# Side-chain replacements in a minibinder against a VOC domain-containing protein

The target is a VOC domain-containing protein.

Target sequence: MREYANQGKPVSEFKHVAPVFRVSDLDRSLSYYQSQLGFEVSFNHEGRYASVVRDGCHIHLKRASPPDRNQAAFEDEEHLDAYFEVHDAQDLASRLATAGATFSVPLRSQPYGKEFYVKDPDGYILGFVQSAVAQNT

Starting minibinder sequence: SLSKLDVDVDGLTTNLGISYVLRYVLRRVKRLKRLAKNAESKKDKKRYKKDLKDFRKSAKKFYKALMKKHKDNKKAQKVFKAFYKQVKQ

Predicted structure:
């Protein structure tokens, strides 16, 4: 990680990123992200635009017509709208399944790690991977 | 193009980035195998088999670059070897 120095304190040029997902029913999406995916609502502006956050990972949800997309083709191609690196994919997949999350790819092992994908009510696909590649020497 | 892998190994600096590219390569191999198996014409079947062969050649070069970059990281090397074994299957 590269940081800019400022009077002895590290300075990052970027602070946060929040992809904005267009969702057809904001209340439904907020309920799903909270109850099924374990996100916390950080703000909700008049039921039109909201922020969910988990462990510093932000997604914003905007009430609007979702983009036109071929959901079946996206799922067949294993398209990802967001990609999360996690510490323990098996434990997380288990807890999300118990909470009622919808999986487009159930937990599986790959050479690069353990992974699973969930989809939200508008069909956005969130991928989760516990990377097999360790950052040590 | 289904037959080319254009990834700069020096730019793969995060676990998530590495995982994504390894995933992409394995998915492309799987897709080309499926296209060749399900091809409706002999011409298309030959084309997909050639694309798979060419893509595996690109993946081999990528694999070798990964191994060189991570020559001092035995755990990462084990992951890349397992990855490349699956590329060849």
């Amino acid at each position: 990680m590269r940081e800019y120095a400022n009077q002895g304190k590290p300075v990052s040029e970027f602070k946060h990123v929040a992809p904005v997902f267009r969702v057809s029913d904001l209340d439904r999406s907020l309920s799903y992200y909270q109850s099924q995916l374990g996100f916390e609502v950080s703000f909700n502006h008049e039921g039109r635009y909201a922020s969910v956050v988990r462990d510093g990972c932000h997604i914003h949800l905007k009430r609007a017509s979702p983009p036109d997309r071929n959901q079946a083709a996206f799922e067949d191609e294993e398209h990802l709208d967001a990609y999360f690196e996690v510490h323990d994919a098996q434990d997380l997949a288990s807890r999300l399944a118990t909470a009622g999350a919808t999986f487009s790819v159930p937990l599986r092992s790959q050479p690069y790690g353990k992974e699973f994908y969930v989809k939200d009510p508008d069909g956005y696909i969130l991928g989760f991977v516990q990377s097999a590649v360790a950052q040590n020497t | 193009s289904l037959s080319k892998l254009d990834v700069d190994v020096d730019g793969l600096t995060t676990n998530l980035g590495i995982s994504y590219v390894l995933r992409y390569v394995l998915r492309r191999v799987k897709r080309l195998k499926r296209l060749a198996k399900n091809a409706e014409s002999k011409k298309d079947k030959k084309r997909y088999k050639k694309d798979l062969k060419d893509f595996r050649k690109s993946a081999k070069k990528f694999y070798k670059a990964l191994m060189k970059k991570h020559k001092d990281n035995k755990k990462a090397q084990k992951v890349f070897k397992a990855f490349y074994k699956q590329v060849k299957q």

Every structure and binding outcome here is a computational prediction, and none comes from an experiment.

## 1. L16→F

Is the binder's L16→F mutant a poorer binder than the starting design? No, it is predicted to be about equivalent. On helix 1, L16 rests against target strand residues Y83 and E85, and phenylalanine also reaches F84 and V129. Other contacts come and go, with binder N15 losing its hydrogen bond to target E85, so the changes may cancel. The starting design remains the current lead.

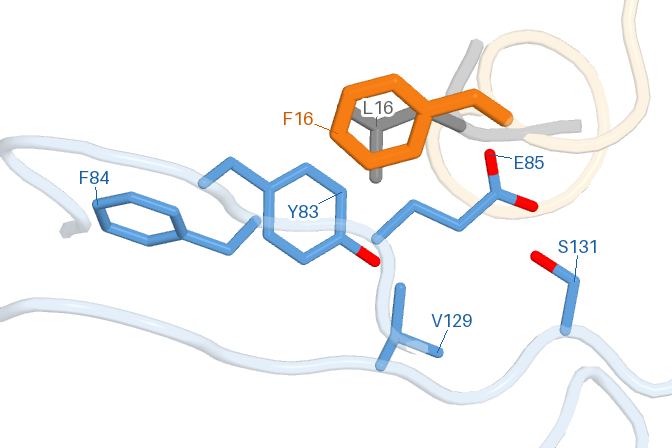
L16→F, with the old side chain gray, the new one orange, and target Y83, F84, E85, V129 and S131 blue. Dashes in these pictures mark polar contacts in a single prediction; the text goes by what most predictions agree on, which may be fewer bonds.

## 2. S19→A

Would S19→A be a gain or a loss for binding? A predicted gain. This helix 1 serine touches target V129 and hydrogen-bonds to S131, while alanine keeps only the V129 contact. The contacts alone don't explain the improvement, but alanine favors a helix and may be cheaper to bury than a hydroxyl group. This mutant becomes the current lead.

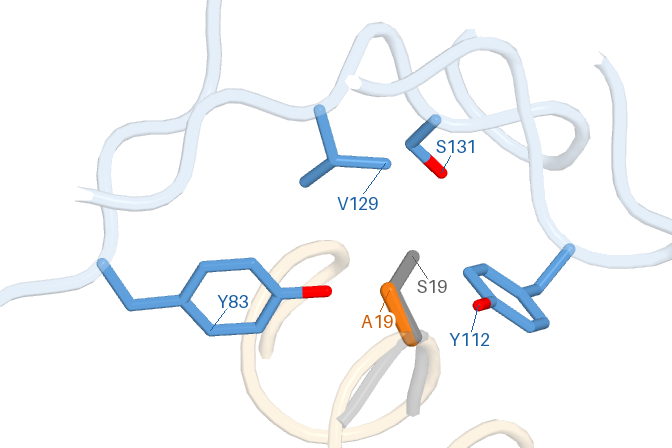
S19→A beside target Y83, Y112, V129 and S131.

## 3. A82→Y

Does A82→Y undermine what the current lead does well? No, its modelled binding keeps pace. On helix 3, A82 only grazes target loop residue P111, whereas tyrosine lies against it. The added contact seems to bring little, and the replacement is not kept.

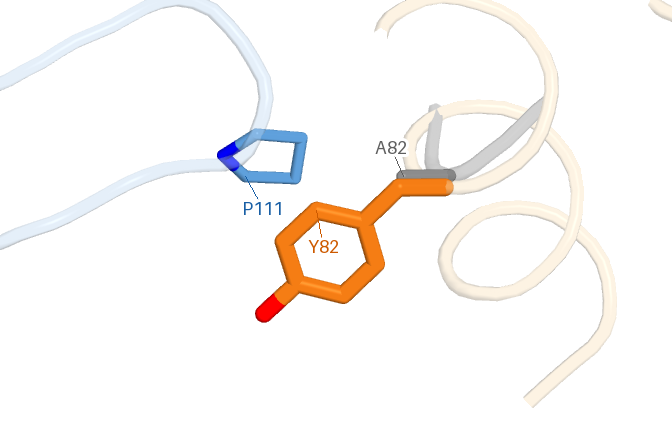
A82→Y next to target P111.

## 4. L16→I, Y20→W and R23→Y

What is your call on L16→I, Y20→W and R23→Y together: keep, cut or indifferent? Cut; predicted binding worsens greatly. In the lead's helix 1, L16 and Y20 both touch target Y83, while R23 hydrogen-bonds to target Y117 and the E78 backbone. The mutant cannot be placed reliably on the target, so its contacts are unknown, and no single replacement can be blamed.

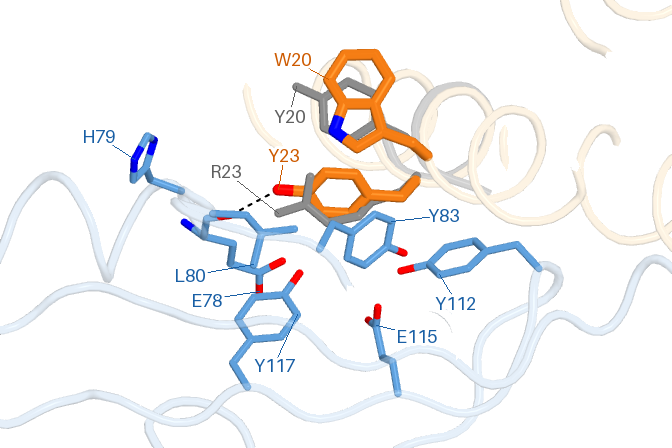
R23→Y and Y20→W among target E78, H79, L80, Y83, Y112, E115 and Y117.

## 5. R23→T

If we can afford only mutants that improve binding, does R23→T qualify? It doesn't; computed binding falls steeply. Binder R23 lies against target L80 and Y112 and hydrogen-bonds to the E78 backbone and Y117. Threonine touches and hydrogen-bonds to Y112 but gives up the other partners. It is probably too short to span the site as arginine does.

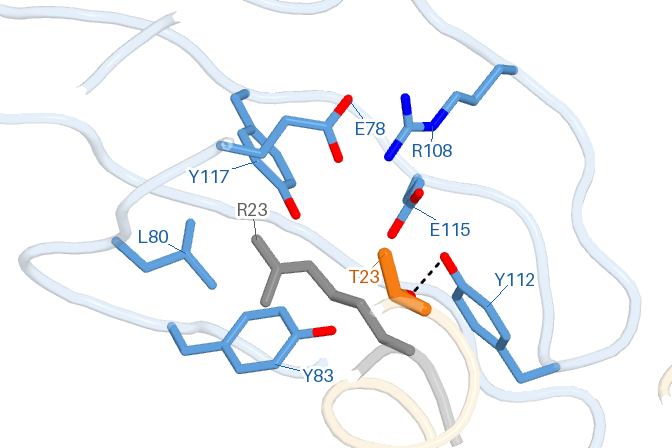
R23→T with target E78, L80, Y83, R108, Y112, E115 and Y117.

## 6. A19→G, L22→E and F83→A

Is a mutant carrying A19→G, L22→E and F83→A a poorer binder than the current lead? Yes, it is predicted to be far poorer. On helix 1, A19 meets target V129 and L22 meets target Y112, while F83 on helix 3 just brushes target P111. No dependable bound arrangement emerges for the mutant. Glycine may loosen the helix, glutamate may be costly to bury, or the missing ring may weaken the fold, and we cannot separate these effects.

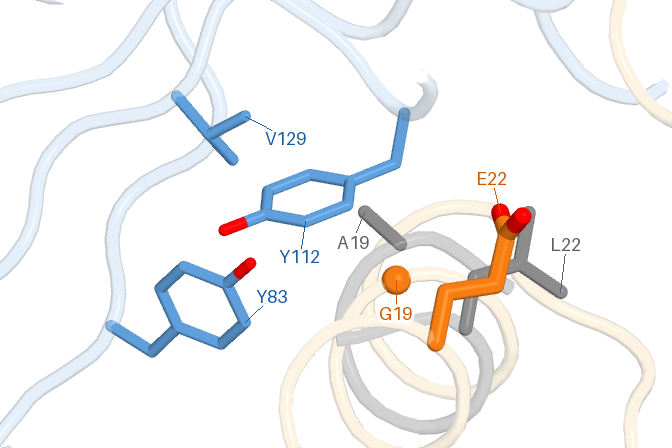
A19→G and L22→E near target Y83, Y112 and V129.

## 7. V79→H, F83→Y and Q86→K

Would V79→H, F83→Y and Q86→K, all on helix 3, be a gain or a loss? A loss in predicted binding. Histidine keeps valine's contacts with target A132 and V133, and the new tyrosine settles against target P111, which phenylalanine only skims. Lysine keeps glutamine's P111 contact and adds a hydrogen bond to target Q110. Binder K75 loses its hydrogen bond to the target A134 backbone, but the contacts give no clear reason for the decline.

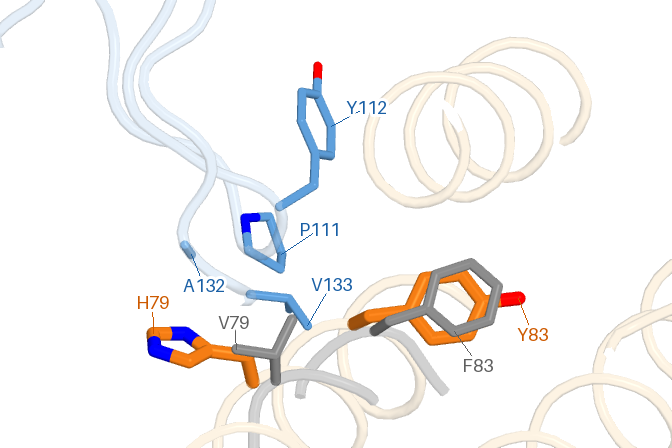
Binder V79→H and F83→Y with target P111, Y112, A132 and V133.

## 8. L22→Q

Does L22→Q undermine the current lead? No, it is expected to bind about as well. Leucine and glutamine both lean from helix 1 onto target loop residue Y112, suggesting that a neutral polar side chain can serve here. Elsewhere, binder N15 gains hydrogen bonds to target S131 and Q135, while binder A19 and K75 lose contacts. The lead keeps L22.

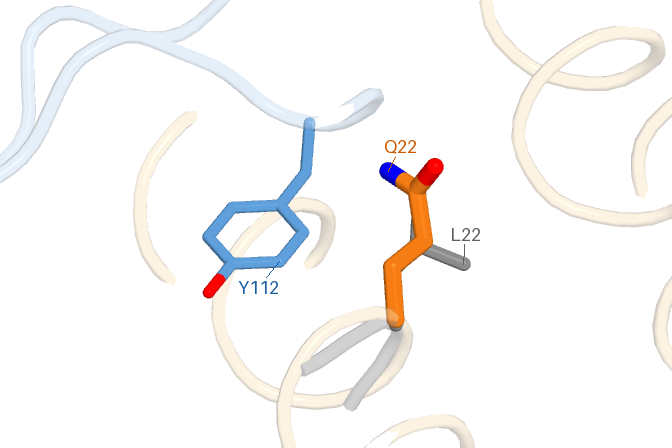
L22→Q beside target Y112.

## 9. L16→Q

Keep, cut or indifferent: what do you say to L16→Q? Cut; modelled binding is much worse. Leucine covers target Y83 and E85, whereas the glutamine mutant has no trustworthy placement. The same exchange is tolerated at binder position 22, so position 16 appears more dependent on nonpolar packing, which phenylalanine also supplies.

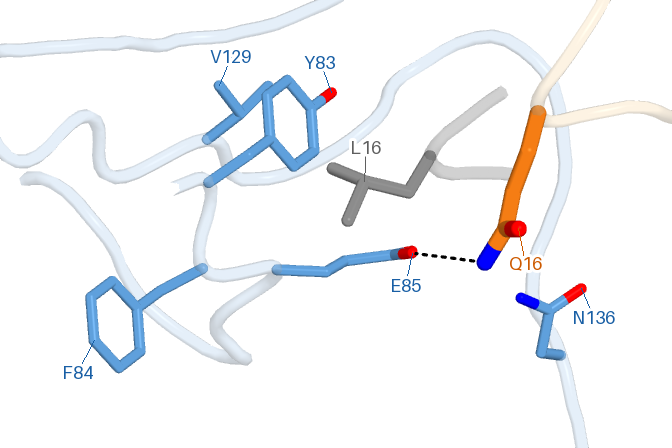
L16→Q with target Y83, F84, E85, V129 and N136.

## 10. N15→V, N73→D and K75→G

With a budget only for improvements, does the set N15→V, N73→D and K75→G qualify? It doesn't; predicted binding goes down. On helix 1, valine still touches target E85 and A134 but loses asparagine's hydrogen bond to E85 and its contacts with S131 and V133. In a binder loop, N73 has no steady partner, and D73 scarcely reaches target N136. On helix 3, glycine removes K75's hydrogen bond to the target A134 backbone. These losses may add up, though none is tested alone.

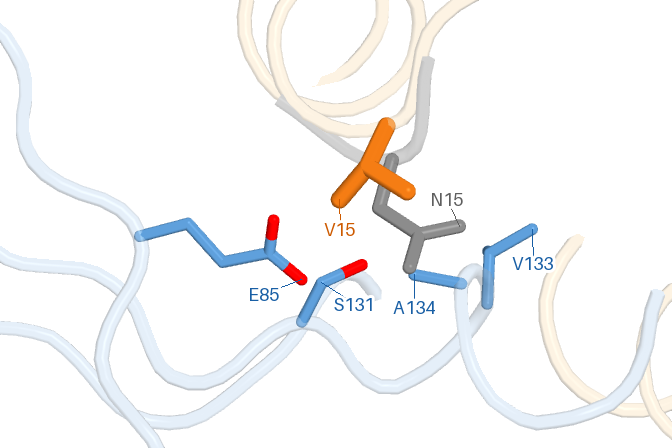
N15→V near target E85, S131, V133 and A134.

## 11. N15→K, R27→H and V79→L

Do N15→K, R27→H and V79→L make a poorer binder than the current lead? Yes, a much poorer one in the prediction. In the lead, N15 hydrogen-bonds to target E85 and V79 rests on target A132 and V133. R27, farther along helix 1, forms a salt bridge with target E78 and hydrogen-bonds to the E77 backbone. The mutant's position on the target is too uncertain to show which disruption matters.

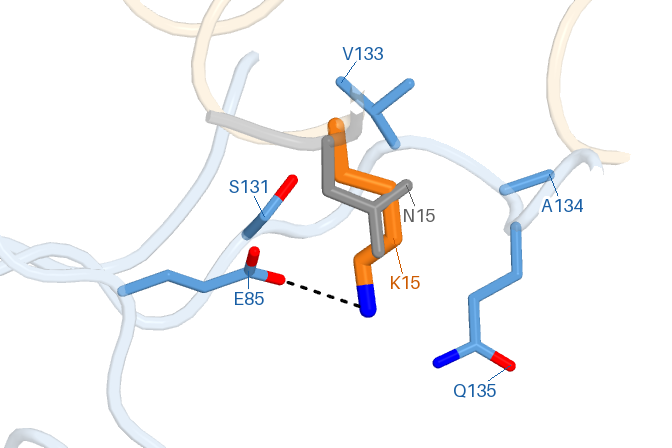
N15→K with target E85, S131, V133, A134 and Q135.

## 12. N15→P, L16→F and Y20→A

Would N15→P, L16→F and Y20→A be a gain or a loss? A gain in computed binding. Proline gives up asparagine's hydrogen bond to target E85, but lies along the V133, A134 and Q135 loop and hydrogen-bonds through its backbone to S131. Binder F16 extends leucine's packing to target F84 and V129, and its backbone hydrogen-bonds to E85. Binder A20 still touches target Y83, which binder R23 now reaches too, and binder K30 gains a salt bridge with target E78.

L16→F alone makes little difference in the starting design, so the benefit may come from its neighbors or from the combination. Proline is often accommodated near the start of a helix, and a smaller residue at 20 may let the helix seat better. All three replacements join S19→A in the current lead.

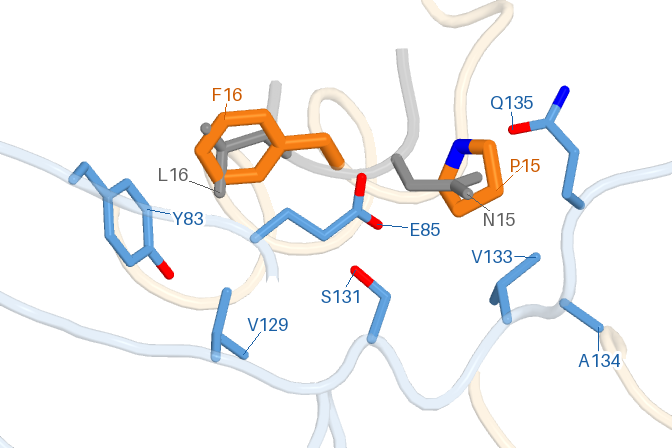
N15→P and L16→F among target Y83, E85, V129, S131, V133, A134 and Q135.

## 13. P15→Y

Does P15→Y undermine what the current lead does well? Yes, predicted binding weakens. Tyrosine keeps contact with target V133 and Q135 but loses A134 and the backbone hydrogen bond to S131. Binder F16 also loses its hydrogen bond to target E85, and binder I18 and F80 come away from target V133. The bulky ring may disturb how this end of helix 1 sits.

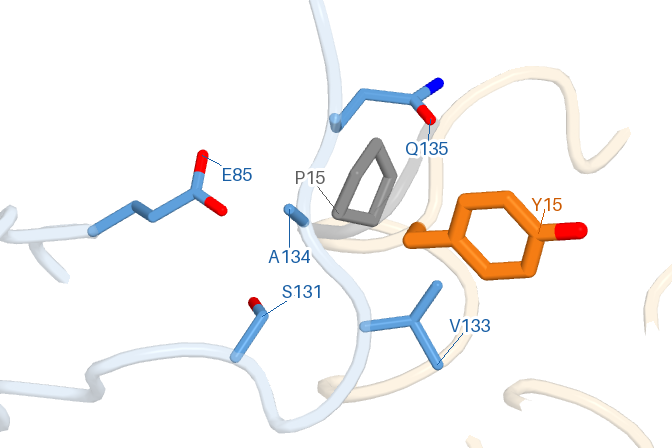
P15→Y beside target E85, S131, V133, A134 and Q135.

## 14. R23→K, A82→M and F83→L

Your call on R23→K, A82→M and F83→L: keep, cut or indifferent? Cut; expected binding drops sharply. Lysine retains target Y112 and Y117 and adds a salt bridge with E115. However, it loses arginine's contacts with target L80, Y83 and the E78 backbone, and brings its positive charge close to target R108. Binder positions 82 and 83 only skim target P111 before and after, so lysine is the likeliest cause, though it is not isolated.

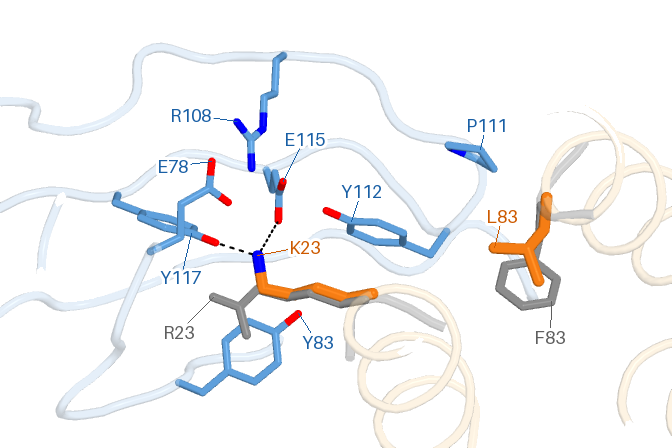
Binder R23→K and F83→L with target E78, Y83, R108, P111, Y112, E115 and Y117.

## 15. R23→E

If only stronger binders earn a place, does R23→E qualify? It doesn't; modelled binding is far weaker. Arginine donates a hydrogen bond to the target E78 backbone, which a glutamate side chain cannot do, and target E78 and E115 could repel the reversed charge. This remains an inference, since the mutant yields no reliable complex.

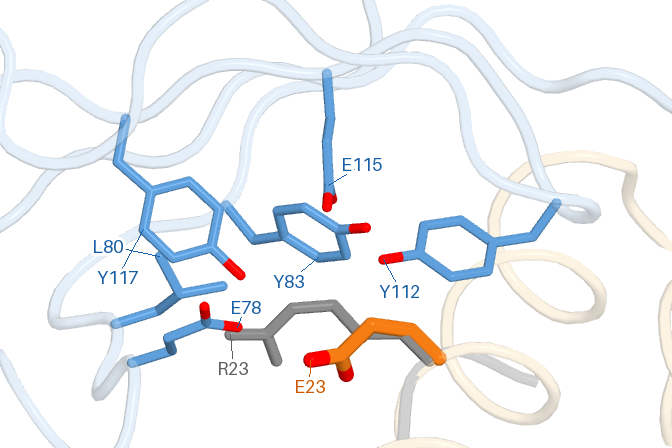
R23→E near target E78, L80, Y83, Y112, E115 and Y117.

## 16. A20→E

Is the A20→E mutant a poorer binder than the current lead? Yes, it is predicted to be poorer. Alanine and glutamate both touch target Y83, so the contacts don't explain the difference. One possibility is the cost of drawing a negative charge out of water beside an already acidic surface.

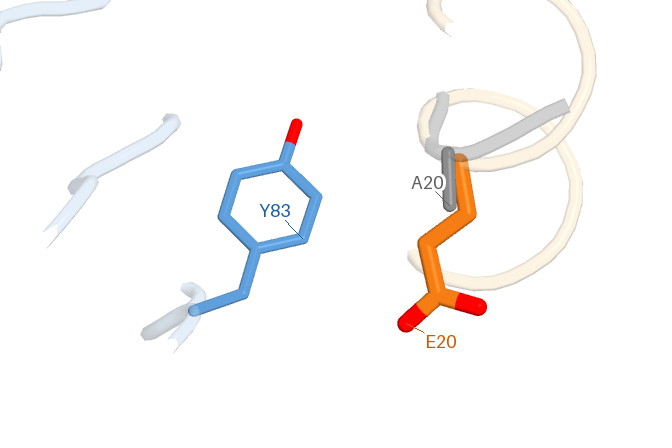
A20→E next to target Y83.

## 17. A20→R, R23→F and R27→H

Would A20→R, R23→F and R27→H be a gain or a loss? A predicted loss. Where alanine touches only target Y83, binder R20 also takes over R23's links to target L80, Y117 and the E78 backbone. Binder F23 lies against target E78 and Y112, and binder H27 hydrogen-bonds to the backbone of target D76 instead of E77.

Meanwhile, binder F16 loses target F84, V129 and its hydrogen bond to E85. The relocated arginine may partly compensate while the fit around position 16 suffers, but the three effects cannot be separated. The lead is unchanged.

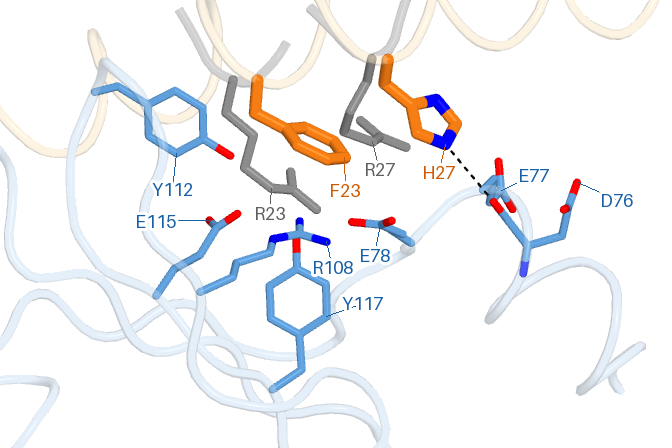
R23→F and R27→H among target D76, E77, E78, R108, Y112, E115 and Y117.

## What does this target want from a binder?

The best design overall is mutant 12, which carries N15→P, L16→F, S19→A and Y20→A and is predicted to bind far better than the starting design.

Final sequence: SLSKLDVDVDGLTTPFGIAAVLRYVLRRVKRLKRLAKNAESKKDKKRYKKDLKDFRKSAKKFYKALMKKHKDNKKAQKVFKAFYKQVKQ

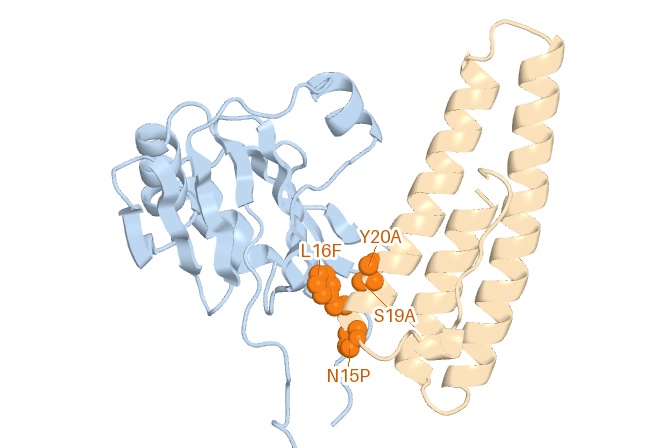
The whole final complex, with the target pale blue, the binder pale orange and side chains that differ from the start as orange spheres.

The predictions favor an interface carried by binder helix 1, with arginine at 23 linking target E78, L80, Y83, Y112 and Y117. Every mutant that replaces it fares worse, including those with threonine or glutamate as the only change. Farther along, binder R27, K30 and R34 meet the acidic target stretch from D76 to E78, while binder L22 and L26 cover target Y112.

Near the start of that helix, the predictions favor leucine or phenylalanine at 16 against the target's strands, and alanine at 19. Proline at 15 and alanine at 20 are favored as a set with F16. Binder I18, with V79 and F80 from helix 3, packs around target V133.

They give no reward for extra packing on target P111, and they tolerate glutamine at binder position 22. The binder changes they argue against are glutamine at 16, tyrosine at 15, glutamate at 20 and, most consistently, giving up R23.